User: The target is an XRE family transcriptional regulator from Pseudomonadota: MAEHELPMLASGQCPACGATDTLTAFNGSLPLASGSLTVDISNLRGEQCAFCEEVFLDSESQSRFLAAADDLVLHARKQAGAELRRVRKKLRLTQHQAALLAGGGPNGFSRYEKGHAQPVAAVFNLFQLLDRHPELLPEILEHSVPVR

The starting minibinder is: ESPAERLARIYKEVMEKVKESPPPTPGEQLEEFKKYLKDYDPSEEELERLILMFVAWLIRNMQ

Predicted complex (target, then binder):
Amino acid sequence: MAEHELPMLASGQCPACGATDTLTAFNGSLPLASGSLTVDISNLRGEQCAFCEEVFLDSESQSRFLAAADDLVLHARKQAGAELRRVRKKLRLTQHQAALLAGGGPNGFSRYEKGHAQPVAAVFNLFQLLDRHPELLPEILEHSVPVR
Amino acid sequence: ESPAERLARIYKEVMEKVKESPPPTPGEQLEEFKKYLKDYDPSEEELERLILMFVAWLIRNMQ
């Protein structure tokens, strides 16, 4: 028999749920989503547990999946950041003023616009509302919670 | 502690740290996971299995 525990899942025991003799070959596509963006990554290979349904990718498939996941996340961040920048300029706000309105730290809005962080949903939604109703901006500035 | 129990414990403890430190991209998240794993001195087989578990979590969470 094997001299030692060998390669991916050689023991036949699912690493996630511990069930034995449940691992079957996996070869197919997996979806990825980030923000409003989606893609399917095809020709991924590995094993899947018939009991808990977890998918365990082989080394080559892991590399492709992670690269695609990183690309999608970075693209979604840049898309959201560009939209926030458009609205900020429309409202005639500096990045500092936008950060005060959003309630984050002074550099937070610049990071959103550059795609270095995903905007929180509340901030993104606030700016989408102000895009449609710019007349609400003075009211928010007058009655909003003060900067911490 | 059995080998399966050790694997489950290490995964749980390291995932708690990774979730506390929200990294910028999935690949960077995996590198952070690997960094925390060093504190447990995992065998090559344990490391391979822990990485499989982390990527399975990503597959679930990015659908």
């Amino acid at each position: 028999m094997a001299e030692h525990e060998l390669p991916m899942l050689a023991s036949g025991q699912c690493p996630a749920c511990g069930a034995t003799d449940t691992l079957t070959a996996f070869n197919g596509s997996l979806p990825l989503a980030s923000g409003s963006l989606t893609v399917d990554i095809s020709n991924l290979r590995g094993e899947q547990c018939a009991f808990c349904e977890e998918v365990f990718l082989d080394s080559e498939s892991q590399s492709r999946f992670l690269a695609a996941a990183d690309d999608l996340v970075l693209h979604a961040r840049k898309q959201a950041g560009a939209e926030l920048r458009r609205v900020r300029k429309k409202l005639r706000l500096t990045q500092h003023q936008a950060a005060l309105l959003a309630g984050g730290g002074p550099n937070g809005f610049s990071r959103y616009e550059k795609g270095h962080a995903q905007p929180v949903a509340a901030v993104f939604n606030l700016f989408q509302l102000l895009d449609r109703h710019p007349e609400l901006l003075p009211e928010i500035l007058e009655h909003s919670v003060p900067v911490r | 502690e059995s080998p399966a129990e050790r694997l489950a414990r290490i995964y749980k403890e390291v995932m708690e740290k990774v979730k506390e430190s929200p990294p910028p991209t999935p690949g960077e998240q995996l590198e952070e996971f690997k960094k925390y794993l060093k504190d447990y001195d995992p065998s090559e087989e344990e490391l391979e299995r822990l990485i499989l578990m982390f990527v399975a979590w990503l597959i679930r969470n990015m659908q």

Where do they meet?

Reply: The binder's third helix and tail lie along target strands carrying L30 to A33 and E54 to L57. The start of its second helix meets the target helix around A69, D70 and V73. All structures and binding changes here are computed, not measured. Each round mutates the template, meaning the best binder so far.

User: Would E48R+L52Q make the binder better?

Reply: Probably not; it looks unchanged. Binder L52 packs against target L9 and F56. Glutamine keeps F56 and gives up L9, but hydrogen-bonds to the backbone of target L57, which may compensate. Position 48 has no lasting target contact with either residue. The template stays.

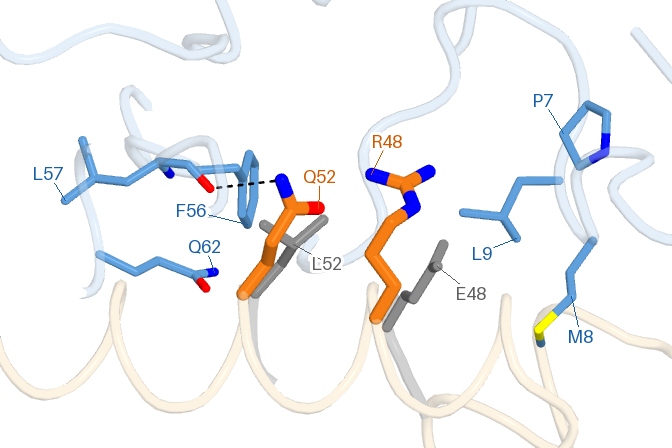
L52Q+E48R near target L9, F56 and L57, with old side chains gray, new ones orange and target residues blue. Here and below, any dashes link polar atoms that lie close in one sampled model; some don't hold up in repeat predictions, and the text doesn't count them.

User: Does L30A+L58Y make it a better binder?

Reply: No, a worse one is predicted. Binder position 30 only grazes target L66, before and after. Binder L58 brushes target F65 and L66, while tyrosine finds no stable partner. Elsewhere, binder R60 and M62 lose packing against target E54 and A69, respectively. Either mutation could be responsible.

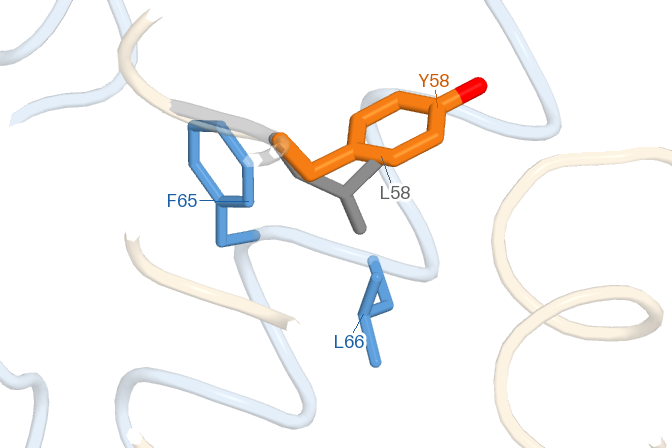
L58Y with target F65 and L66.

User: Does P26I+A56F give better affinity than the template has?

Reply: No, predicted affinity is far poorer. In the template, binder P26 rests on target A69, D70 and V73, and binder A56 on target E54 and F56. Both replacements are bulkier, but the variant cannot be placed reliably, so its contacts offer no explanation.

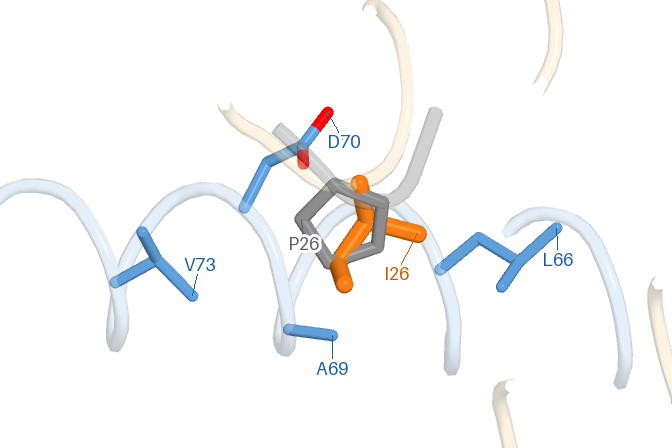
P26I with target A69, D70 and V73.

User: Would E45A+M62F improve the binder?

Reply: Probably, yes. In the binder's tail, phenylalanine keeps methionine's packing on target L32 and its backbone hydrogen bond with target A33, while trading target A69 for V73. A ring plausibly suits this hydrophobic patch. Binder position 45, in the third helix, goes from no regular contact to skimming target E5. The credit cannot be divided, and the pair becomes the template.

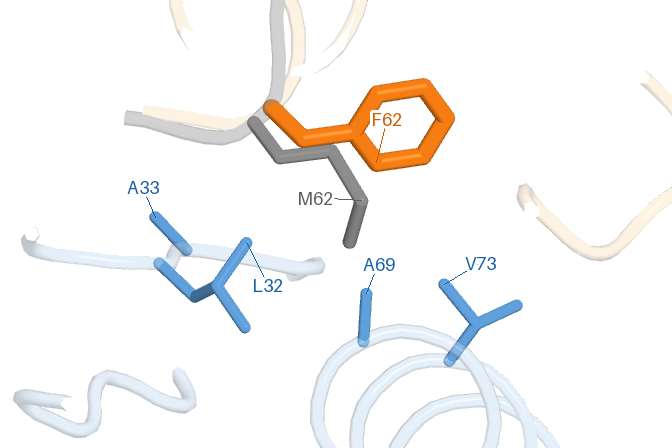
M62F with target L32, A33, A69 and V73.

User: Does P26V+E44R make a better binder?

Reply: No, the prediction is a much worse one. Valine keeps target A69 and makes a backbone hydrogen bond to target D70, but loses proline's packing on D70 and V73, suggesting a looser fit. Binder R44 also loses glutamate's faint touch on target E5.

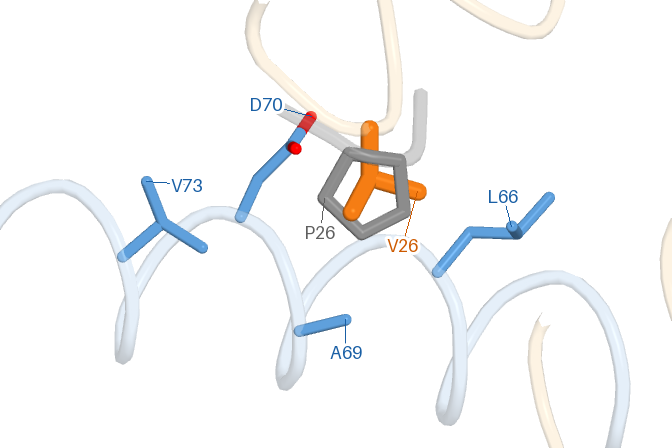
P26V with target A69, D70 and V73.

User: Does A56G+F62L raise affinity above the template's?

Reply: No, computed affinity falls sharply. Without alanine's methyl group, binder position 56 stops packing on target F56, and glycine may also loosen the helix. Leucine at 62 holds target L32 and A33 but loses V73. The binder shifts on the target, and neither mutation can be blamed alone.

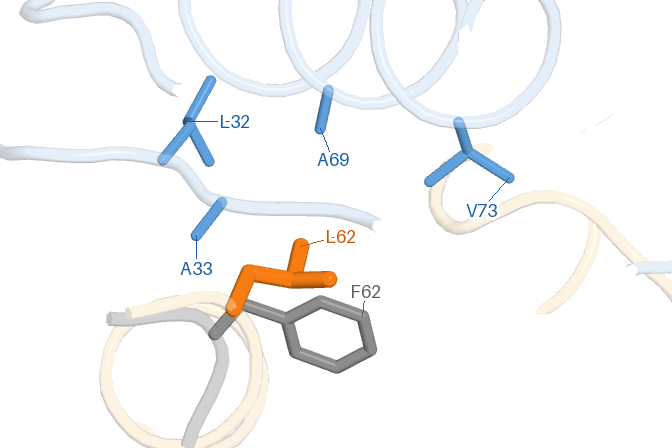
F62L with target L32, A33, A69 and V73.

User: Would L7E+F62M make the binder better?

Reply: Probably, yes. Glutamate in the binder's first helix gives up leucine's contact with target M8, which binder L52 now picks up. The restored methionine packs on target L32 and A69 instead of L32 and V73, keeping the backbone bond with A33. These exchanges do not clearly explain the gain. This becomes the template, with E45A retained.

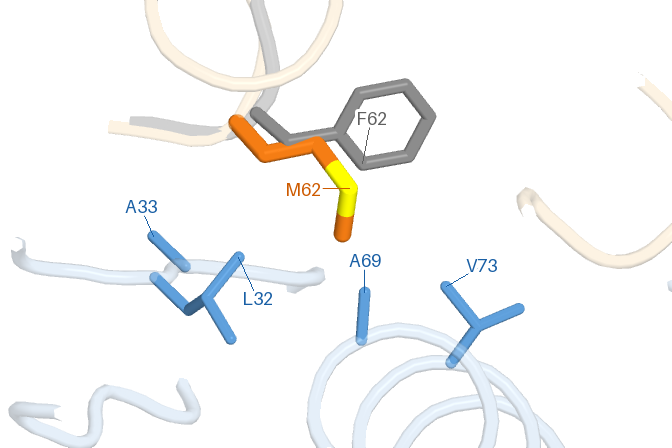
F62M with target L32, A33, A69 and V73.

User: Is it a better binder with E48K+I59M?

Reply: No, it is predicted to be worse. Binder I59, late in the third helix, nestles among target L30, V55, L57 and F65. Methionine loses L30, so branched isoleucine may fill this hydrophobic pocket better. Binder position 48 stays out of steady contact.

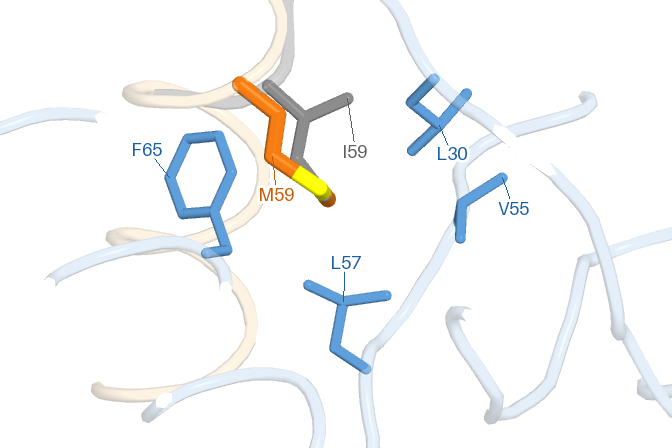
I59M with target L30, V55, L57 and F65.

User: Does P26S+Q63T give better affinity?

Reply: No, far poorer affinity is expected. Small, polar serine makes a backbone hydrogen bond to target D70 but loses all of proline's packing, and binder T25 lets go of target L74. At the binder's end, threonine rests on target P31 just as glutamine does, so position 26 is the likelier cause.

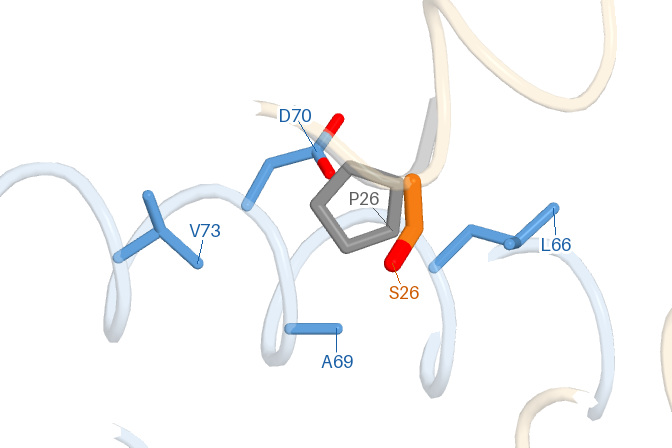
P26S with target A69, D70 and V73.

User: Would E31A+I59M help?

Reply: Probably not; it looks much worse. Methionine again misses target L30, and new hydrogen bonds from binder T25 and R49 do not rescue it. Binder position 31, in the second helix, has no steady target contact either way, so the contacts leave the steeper drop unexplained.

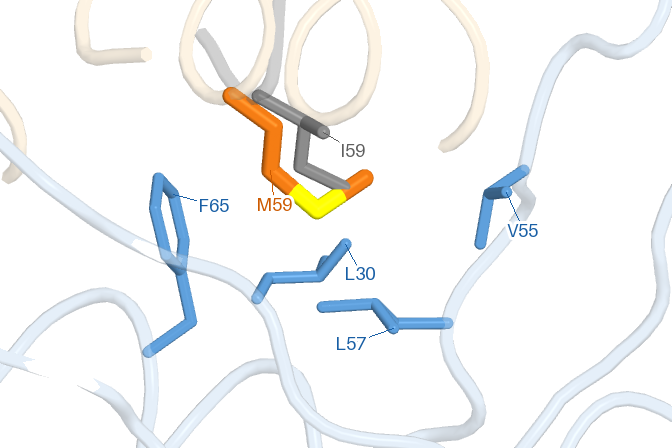
I59M with target L30, V55, L57 and F65.

User: Does P26K+L58Y make this a better binder?

Reply: No, a far worse one in the prediction. Lysine leaves proline's site and merely grazes target A33, while binder G27 loses its backbone hydrogen bond to target D70. Tyrosine packs on target L32 and F65, more than leucine does, but in a shifted pose that seems to cost more than it gains.

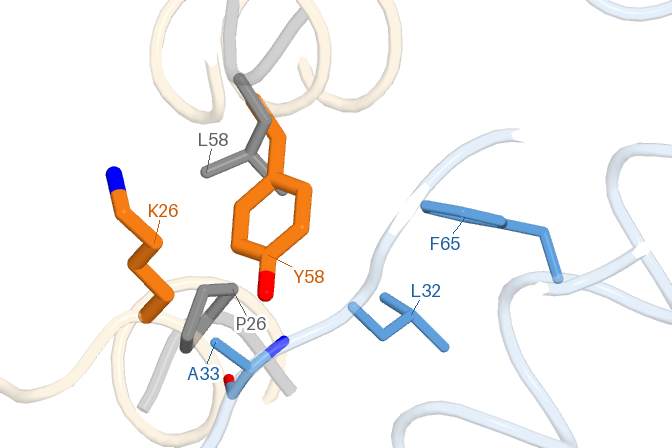
P26K+L58Y near target L32, A33 and F65, with the old binder laid onto the new pose.

User: Does P24Y+A56K beat the template's affinity?

Reply: No, predicted affinity is about equal. Lysine keeps alanine's contact with target F56, adds packing on target A16 and E54, and forms a salt bridge with E54. Binder loop position 24 stays marginal, brushing target R77 but no longer V73. There is evidently room for lysine, but the extra contacts bring no net gain, and the template stays.

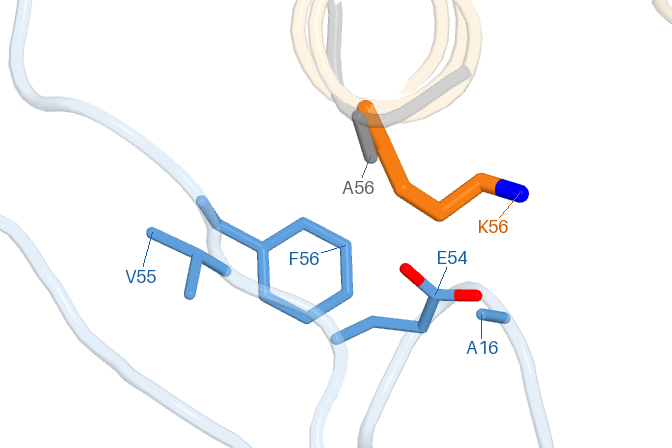
A56K with target A16, E54 and F56.

User: Would L52E+M62F make the binder better?

Reply: Probably not; it looks far worse. Glutamate keeps target F56 but loses leucine's packing on target M8 and L9. Phenylalanine retains methionine's contacts and adds target V73. Since F62 and a neutral Q52 each appear tolerated earlier, a negative charge beside this hydrophobic patch is the likelier problem.

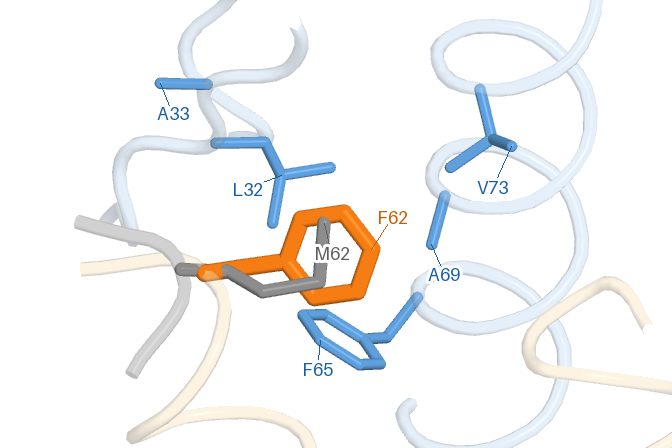
M62F with target L32, A33, A69 and V73.

User: Does I51N+A56L yield a better binder?

Reply: No, the modelled binder is much worse. Leucine packs on target E54 in place of F56, and asparagine loses isoleucine's light touch on target Q62. Binder R49, L52 and I59 all lose contacts too, suggesting a poorly seated third helix. Size alone is an unlikely cause, since lysine fits at 56, but branching may matter.

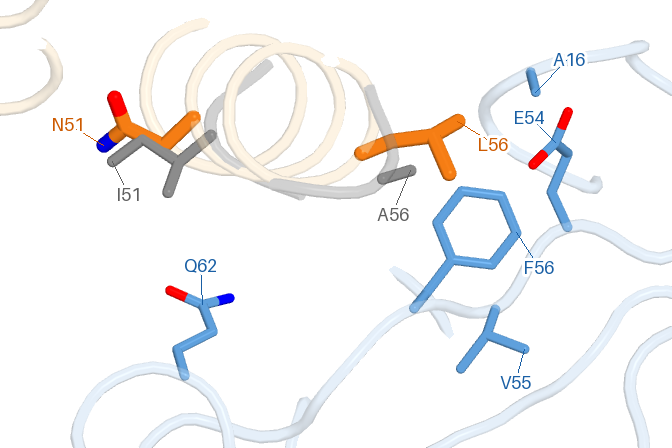
A56L+I51N near target E54, F56 and Q62.

User: Does R49Y+L58E improve affinity?

Reply: No, computed affinity is far poorer. In the template, binder R49 packs on target P15, and binder L58 lies at the edge of target F65 and L66. A charge beside those hydrophobic residues could be costly, but with no dependable pose for the variant, that remains a guess.

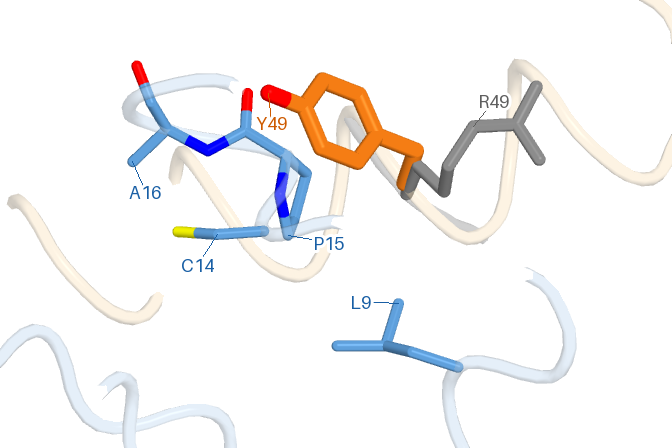
R49Y near target L9, P15 and A16, with the variant laid onto the earlier design's pose.

User: Would P24S+P26Y make it better?

Reply: Probably not; it looks much worse. Tyrosine keeps all of proline's packing partners and adds a backbone hydrogen bond to target D70. However, serine at 24 loses its light contacts with target V73 and R77, and binder T25 loses target L74. Proline's rigid backbone may matter as much as its contacts, though both prolines change here.

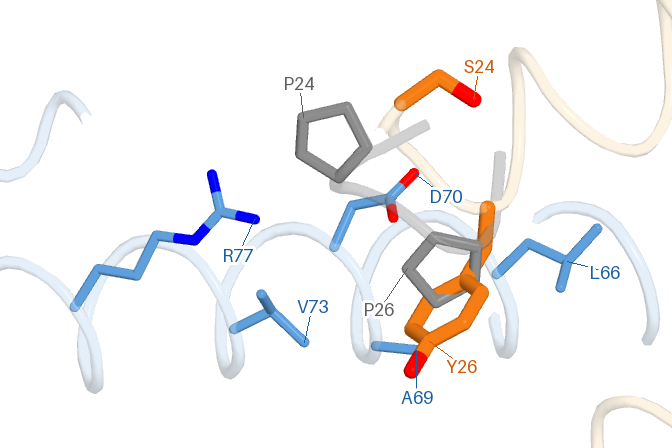
P26Y+P24S near target A69, D70, V73 and R77.

User: Which design comes out best?

Reply: The template from the seventh round: ESPAEREARIYKEVMEKVKESPPPTPGEQLEEFKKYLKDYDPSEAELERLILMFVAWLIRNMQ

It differs from the start only by L7E+E45A, yet is predicted to bind far better, with a confidently modelled interface. Neither residue makes a steady target contact, so the benefit may be indirect.

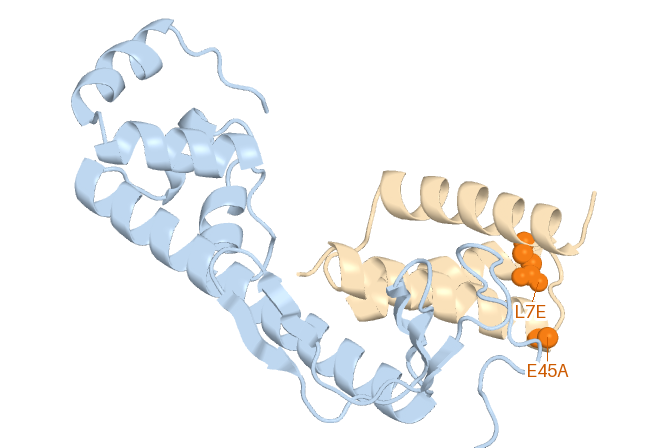
The final complex, with the target pale blue, the binder pale orange and the L7E+E45A side chains as orange spheres.

User: What does this target want from a binder?

Reply: The predictions favor proline at binder position 26 against target A69, D70 and V73, flanked by T25 packing on target L74 and G27 hydrogen-bonding to D70. Every variant replacing that proline fares far worse, although each carries a second mutation.

Along the third helix, they favor isoleucine at 59 for the pocket of target L30, V55, L57 and F65, and leucine at 52 for target M8, L9 and F56, with glutamine tolerated. Position 56 suits alanine or lysine. Binder R49 and M53 rest on target P15, and binder R60 pairs with target E54. In the tail, methionine or phenylalanine at 62 covers target L32 while its backbone bonds to target A33.

With the same caution about paired mutations, the predictions argue against glutamate at 52, methionine at 59, glycine, leucine or phenylalanine at 56, and tyrosine or glutamate at 58.